The target is CD209 antigen-like protein D from Saccostrea cucullata: MIFIHAGEGWMFYGNHYYLNIRSNATWHNAKLACENIGAHLVTIETEEENTWLTETFVPVWDHAECSSWWHCCSHWIGANDIEQEGRFVWTENNNNVTSYSNWYPGEPDDNSGQHCVDLCRHGFWEDASCNKITSYICEMD

The starting antibody Fv, with heavy (HC) and light (LC) chains each numbered sequentially: VH: QITLKESGPTLVKPTQTLTLTCTVSGFSLTDYEVNWIRQPPGKALEWLGVILLAGDTAYNAAFMSRLTITKDNSKNQVVLTMNNMDPVDTATYYCARVQKRGDSPYLDYWGQGTLVTVSS VL: DIQMTQSPSSLSASVGDRVTITCKASQDIDDKLAWYQQKPGKAPKLLIYDASNRATGVPDRFSGSGYGTDFTFTISSLQPEDIATYFCQQNKGDPLTFGQGTKLEIK

Structure prediction before any mutation:
């Protein structure tokens, strides 16, 4: 049995465990990587959860992809509309994204090919190409 | 129709503080970031700073000790304050709207600019 | 800071001529370059983004190309209304920086 360490330890909040993975991955590879360690791409259900995740993981000063004011400092989350454009669901459970969201103004936009959602600086969400390579957050109960 | 218009004094004495107001129309400051840029006579444009949607700012390091950018979303105004003006700060000052494509900012709409002269 | 060096500083050409302006970045900026047109007494106008994409409503005589450090802006057939200063801008690195401009005049 081989145990793979992600470099950061699991952090506990709100009865869940969270792990930030700074290895760059596509959304699909991030999903598989979380599942391979018994977790899932994070599901964000409350403003409090969104704020804690953002403050804890997103403003990483030594992250090369987060060096300019216009950078989202992207971290993949479980929200996506891959199966049906405009219908955003959480990959963990296929439930609709309905009770809480924090879209960047003008997001999600109608640009074709942007089906995956990332968490940005200041807690905003944006849709992006699922082929974008960035960090991600896994969640385990 | 999307417009930006700079207003404020056109003459400032050395050591004084410059205050310029960018009034926007046709879009909301809750939806778009606004930059300040200046152009000294005969020289390249210089990016000064930006105010982001959440109200935080980023400044060009060359100017950051003298700059403050604020906004009032309800008044459609972005305000530049620049302290301790010097004759070398004589320039045409512009505000411009950020349009992002992916992770890349572009300045899609600009004001026509206002010339600020710093002299005794 | 990433320096943008633009050439020529000024250019005079006849209606119908092909006009070429270049920008060179002091370091690799991928395709993160925009071109702007500023007519006398007017606000700057975005023409080209991501090195080669025309902004909405920009005539197809305007084009751009390049990747890395060397970029070219072209007007395929110069028109009288193209009298302006043209400048490039990189958005790979903070702060945003601009070329010094090329003043284009018609003979």
């Amino acid at each position: 049995m081989i145990f793979i360490h992600a470099g950061e330890g699991w952090m506990f909040y709100g009865n869940h465990y969270y792990l930030n993975i700074r290895s760059n991955a596509t959304w699909h590879n991030a999903k598989l990587a979380c599942e391979n360690i018994g977790a899932h791409l994070v599901t964000i259900e409350t403003e409090e959860e969104n704020t804690w995740l953002t403050e804890t993981f997103v403003p990483v000063w030594d992250h090369a992809e987060c060096s300019s004011w216009w950078h989202c400092c992207s971290h993949w989350i479980g929200a996506n509309d891959i199966e049906q454009e405009g219908r955003f669901v959480w990959t963990e459970n296929n439930n609709n994204v309905t009770s809480y969201s924090n879209w960047y103004p003008g997001e999600p936009d109608d640009n074709s090919g942007q089906h995956c959602v990332d968490l940005c600086r200041h807690g905003f969400w944006e849709d992006a190409s699922c082929n974008k390579i960035t960090s991600y957050i896994c969640e385990m109960d | 129709q999307i417009t930006l218009k700079e207003s404020g004094p056109t003459l400032v004495k050395p050591t004084q503080t410059l205050t310029l107001t960018c009034t926007v129309s046709g879009f909301s400051l809750t939806d778009y970031e606004v930059n300040w840029i200046r152009q000294p006579p005969g020289k390249a444009l210089e990016w000064l700073g930006v105010i982001l949607l959440a109200g935080d700012t980023a400044y060009n390091a060359a100017f950051m000790s003298r700059l403050t950018i604020t906004k009032d979303n309800s008044k459609n105004q972005v305000v530049l304050t620049m302290n301790n003006m010097d004759p070398v700060d004589t320039a045409t000052y512009y505000c411009a709207r950020v349009q992002k494509r992916g992770d890349s900012p572009y300045l899609d709409y600009w004001g026509q600019g206002t010339l600020v002269t710093v002299s005794s | 800071d990433i320096q943008m060096t633009q050439s020529p500083s000024s250019l005079s050409a006849s209606v119908g001529d092909r006009v070429t302006i270049t920008c060179k970045a002091s370091q690799d900026i991928d395709d993160k370059l925009a071109w702007y047109q500023q007519k006398p007494g007017k606000a700057p106008k975005l023409l080209i983004y991501d090195a080669s994409n025309r902004a909405t409503g920009v005539p197809d005589r305007f084009s751009g190309s390049g990747y890395g450090t060397d970029f070219t802006f072209t007007i395929s057939s110069l028109q009288p209304e193209d009298i302006a200063t043209y400048f490039c801008q990189q958005n790979k690195g903070d702060p945003l920086t601009f070329g010094q401009g090329t003043k284009l005049e018609i003979k």

All structures and binding outcomes here are computed predictions, and none has been measured.

What happens with HC D103F+P105L, given that the HC D103 backbone hydrogen-bonds to target W70 and HC P105 rests against target W69 and W70? Binding is predicted to weaken sharply, so the starting design remains the baseline. No reliable pose emerges, perhaps because the larger side chains disturb how CDR-H3 fits the tryptophans.

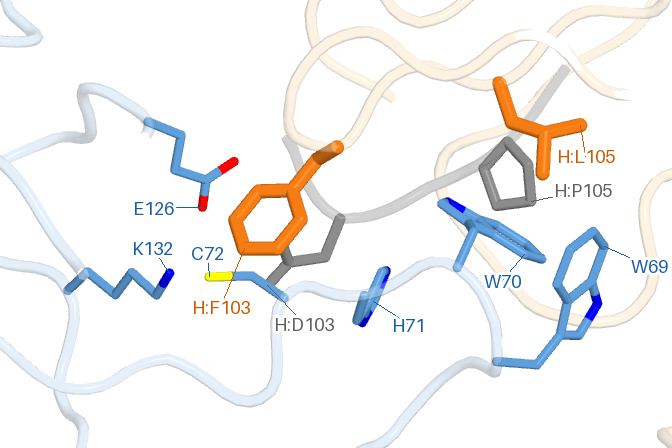
HC D103F+P105L near target W69 and W70, with old side chains gray, new ones orange and target residues blue. Dashes in these pictures mark polar contacts in a single prediction; a bond that most other predictions lack is treated as absent in the text.

How about HC D56E+G102K+L107F, where only HC D56 has a steady contact, a hydrogen bond to target H122? This is a better predicted binder and becomes the baseline. HC E56 keeps that bond, and HC F107 makes no lasting contact. HC K102 forms salt bridges with target E107, D109 and D127 and a hydrogen bond to Q114, while HC R101 settles against target Y104, G106 and E107. A positive charge in an acidic patch is the likeliest explanation, though the step does not isolate it.

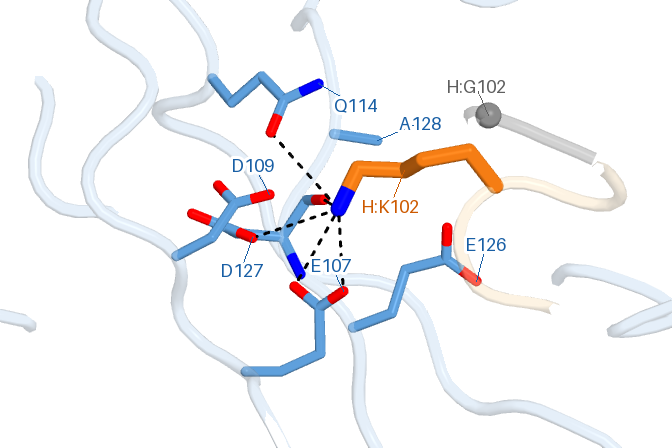
HC G102K with target E107, D109, Q114, E126 and D127.

Suppose we make HC E56D+K102G+P105V and LC D94E, changing the partners of target H122 and the acidic patch, plus two residues against target W70? Predicted binding weakens, and the baseline stands. HC D56 still bonds to target H122, and HC V105 and LC E94 touch both tryptophans, but HC G102 holds nothing. The lost salt bridges probably outweigh the added packing.

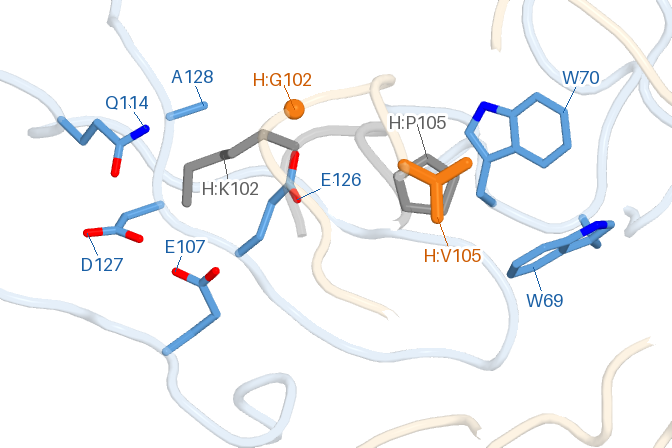
HC K102G+P105V with target W69, W70, E107 and D127.

HC K100 lies against target W69, W70 and Y104, HC R101 pairs with target E107, and LC D94 touches target W70. What follows from HC K100N+R101N and LC D94A? We get a much poorer predicted binder and discard it. Its pose is uncertain, but losing the reach and charge of two basic side chains plausibly hurts on this acidic surface.

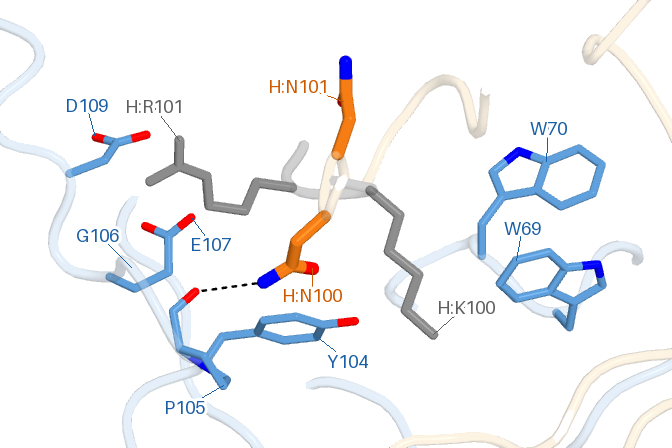
HC K100N+R101N with target W69, W70, Y104 and E107.

What does HC L53I+V98L do, when HC L53 touches target F124 and HC V98 touches target W69? It is predicted to weaken binding and is dropped. Both contacts survive and HC I53 adds target H122, while HC R101 loses its packing against target E107. These shifts do not clearly explain the result.

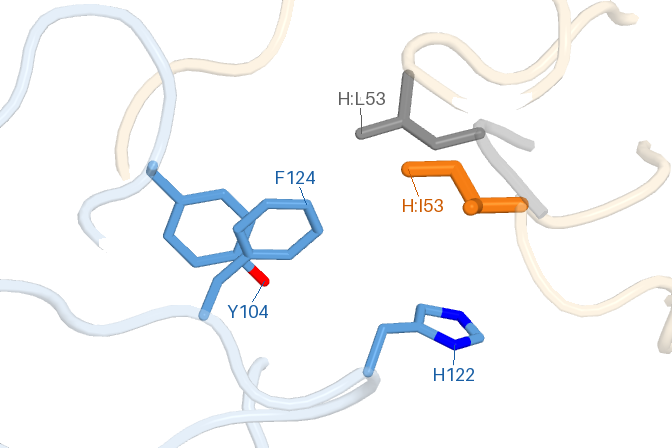
HC L53I with target Y104, H122 and F124.

And if HC L53I, at that target F124 contact, comes with LC N91Y+G93K, at positions that only graze target W70? Predicted binding falls below the baseline, which we keep. The new LC residues still just graze W70, and HC I53 has no steady partner. HC K100 also comes away from target W70, and HC R101 stops packing against target Y104 and G106, suggesting a less snug fit.

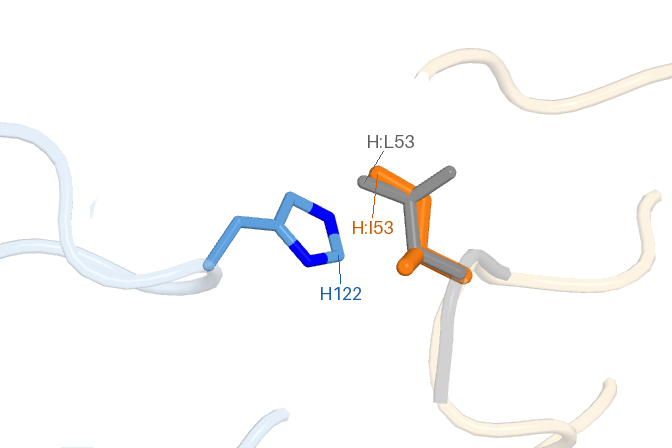
HC L53I near target H122, with the old binder overlaid on the new pose.

What of HC L53I+A54V, which changes the leucine on target F124 and an alanine with no steady contact? The pair is predicted to strengthen binding, and both edits join the baseline. HC I53 covers target Y104, P105 and F124, and HC V54 meets target H122 and F124. HC E33 gains a hydrogen bond to target Y104, although HC R101 loses its packing. Since HC L53I also appears in losing steps, the benefit may come from the valine or from both branched side chains fitting this aromatic patch together.

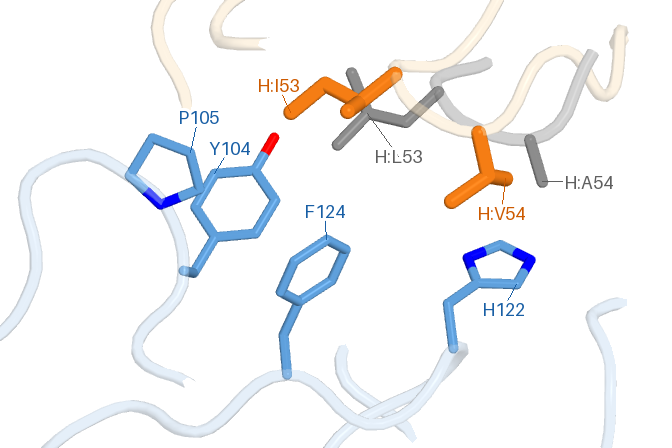
HC L53I+A54V with target Y104, P105, H122 and F124.

Neither HC Q99 nor HC R101 now holds the target steadily, and LC G93 only brushes target W70. How do HC Q99E+R101K and LC G93K fare? They give a poorer predicted binder and are set aside. The new residues make little or no contact, but HC K102 loses its bonds to target D127, and HC D103 leaves target H71. An indirect change in the loop's shape may be responsible.

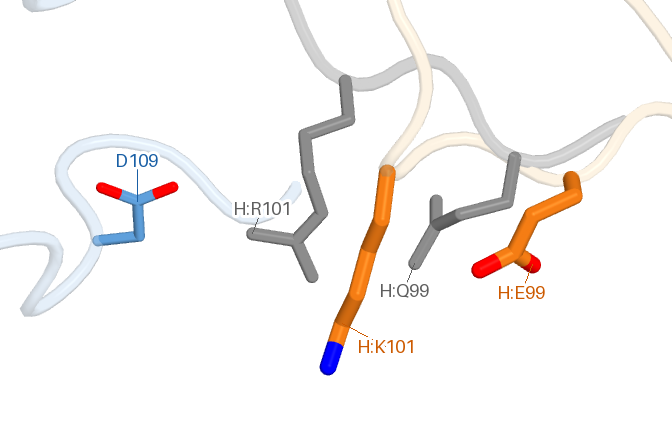
HC Q99E+R101K with target D109.

What would you expect from HC D31F+D103V and LC D94Y, replacing aspartates that contact, respectively, target P105, target H71 and the C72 backbone, and target W70? Predicted binding drops steeply, leaving the baseline unchanged. Without a dependable pose, crowding by the new rings and loss of the hydrogen bond to target C72 are only guesses.

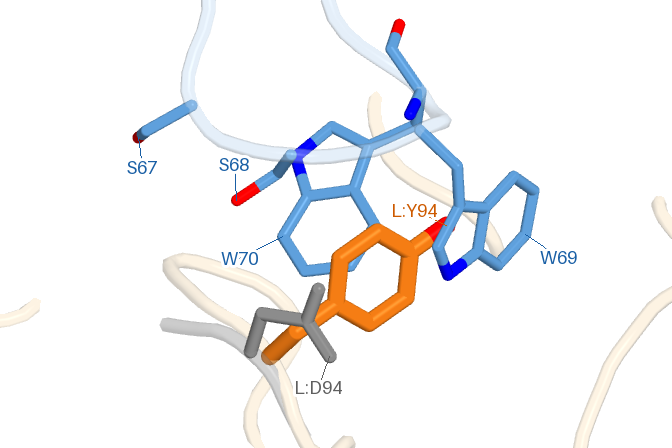
LC D94Y near target S68, W69 and W70, with the variant overlaid on the earlier pose.

HC V54 sits against target H122 and F124, and HC V98 against target W69. Where does HC V54K+V98T take us? It yields a poorer predicted binder, so both valines stay. HC K54 finds no steady partner and HC T98 scarcely reaches W69, which suggests that these ring surfaces prefer nonpolar neighbors.

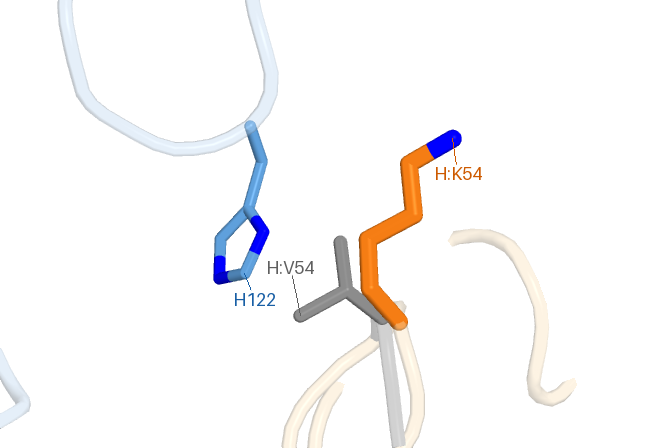
HC V54K near target H122, with the old binder overlaid on the new pose.

What about HC T30W+K102Y and LC D94L, where the old residues respectively skim target P105, form salt bridges to target E107, E126 and D127, and lean on target W70? The step is predicted to weaken binding greatly and is rejected. The complex cannot be placed with confidence. Tyrosine cannot supply lysine's charge, an explanation that also fits the earlier return to glycine, though the other edits may contribute.

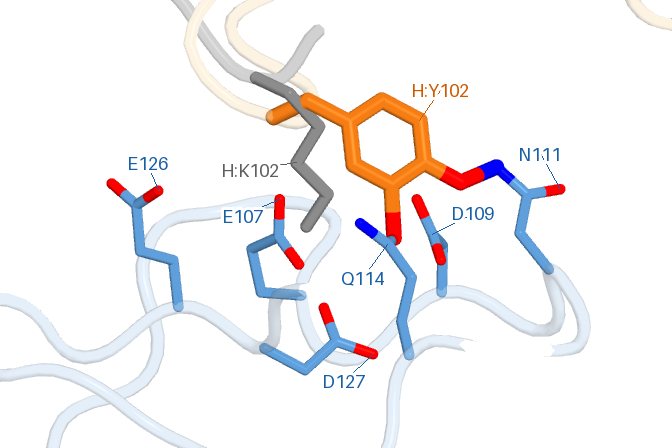
HC K102Y with target E107, D109, E126 and D127.

How does the design respond to HC V54L+V98D+D103V and LC N91I, at positions that meet target H122 and F124, W69, H71 and C72, and, faintly, W70? It becomes a far poorer predicted binder, and none of the edits is kept. No trustworthy pose shows why. Placing a carboxylate against target W69 may be costly, as may removing HC D103.

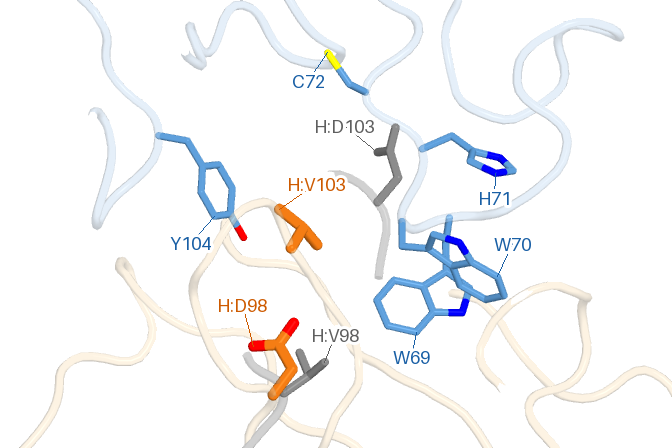
HC V98D+D103V near target W69, W70, H71 and C72, with the variant overlaid on the earlier pose.

HC E33 hydrogen-bonds to target Y104, HC R101 has no steady partner, HC P105 touches both target tryptophans, and LC G93 brushes target W70. What comes of HC E33P+R101K+P105V and LC G93K? Binding is predicted to strengthen, and all four edits enter the baseline. HC V105 keeps both tryptophan contacts, while the other new residues touch the target only lightly. The gains lie elsewhere: HC K100 forms a salt bridge with target E126, and the backbones of LC N91 and LC D94 hydrogen-bond to target W70 and S68, respectively. The loops may be settling into a better fit. Three of these edits also occur in losing steps, so context seems to matter, and none can take the credit alone.

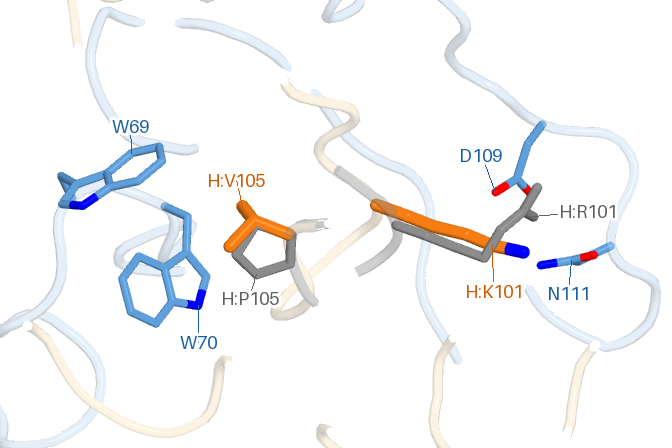
HC R101K+P105V with target W69, W70, D109 and N111.

What is the effect of HC I53L+D103M, when HC I53 covers target Y104, P105 and F124, and HC D103 touches target H71 and bonds through its backbone to target W70? Predicted binding weakens greatly, and the baseline holds. HC L53 keeps the same partners, and HC M103 still touches H71 but loses the backbone bond. Aspartate may help shape this loop, which would fit the losses with phenylalanine and valine here, although it is never replaced alone.

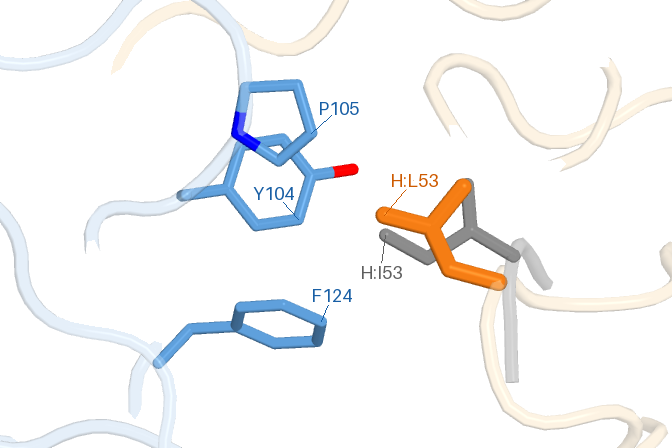
HC I53L with target Y104, P105 and F124.

The best design carries HC E33P+L53I+A54V+D56E+R101K+G102K+P105V+L107F and LC G93K, and is a far better predicted binder than the start, with a confidently modelled interface: VH: QITLKESGPTLVKPTQTLTLTCTVSGFSLTDYPVNWIRQPPGKALEWLGVILIVGETAYNAAFMSRLTITKDNSKNQVVLTMNNMDPVDTATYYCARVQKKKDSVYFDYWGQGTLVTVSS VL: DIQMTQSPSSLSASVGDRVTITCKASQDIDDKLAWYQQKPGKAPKLLIYDASNRATGVPDRFSGSGYGTDFTFTISSLQPEDIATYFCQQNKKDPLTFGQGTKLEIK

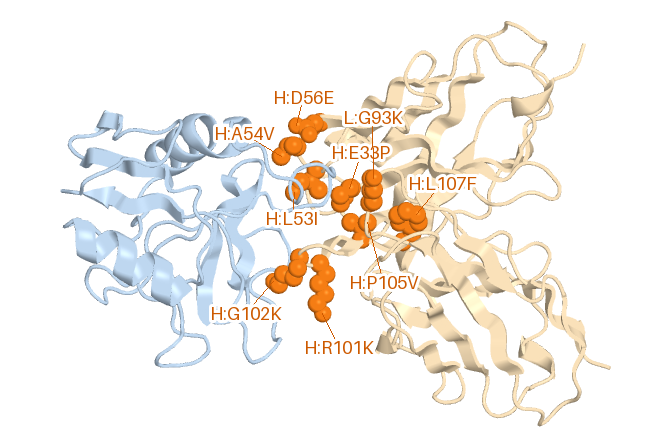
The whole final complex, with the target pale blue, the binder pale orange and side chains that differ from the start as orange spheres.

So what does this target want? The predictions favor long, positive side chains at its acidic patch, with HC K102 reaching target E107, D109 and D127, and HC K100 reaching target E126. They favor a nonpolar cradle for target W69, built from HC W47, V50, L52, A58, V98 and V105, with HC V105 and LC L96 against target W70. Branched hydrophobic residues at HC 53 and 54 together suit target Y104, P105, H122 and F124, beside an acidic hydrogen-bond partner for H122 at HC 56.

The predictions also favor keeping the aspartates at HC 103 and LC 94, whose backbones bond to target W70 and S68. They argue against removing the CDR-H3 lysines at 100 and 102, putting polar or charged residues at HC 54 or 98, or making HC 103 hydrophobic, though each warning rests on edits made in combination.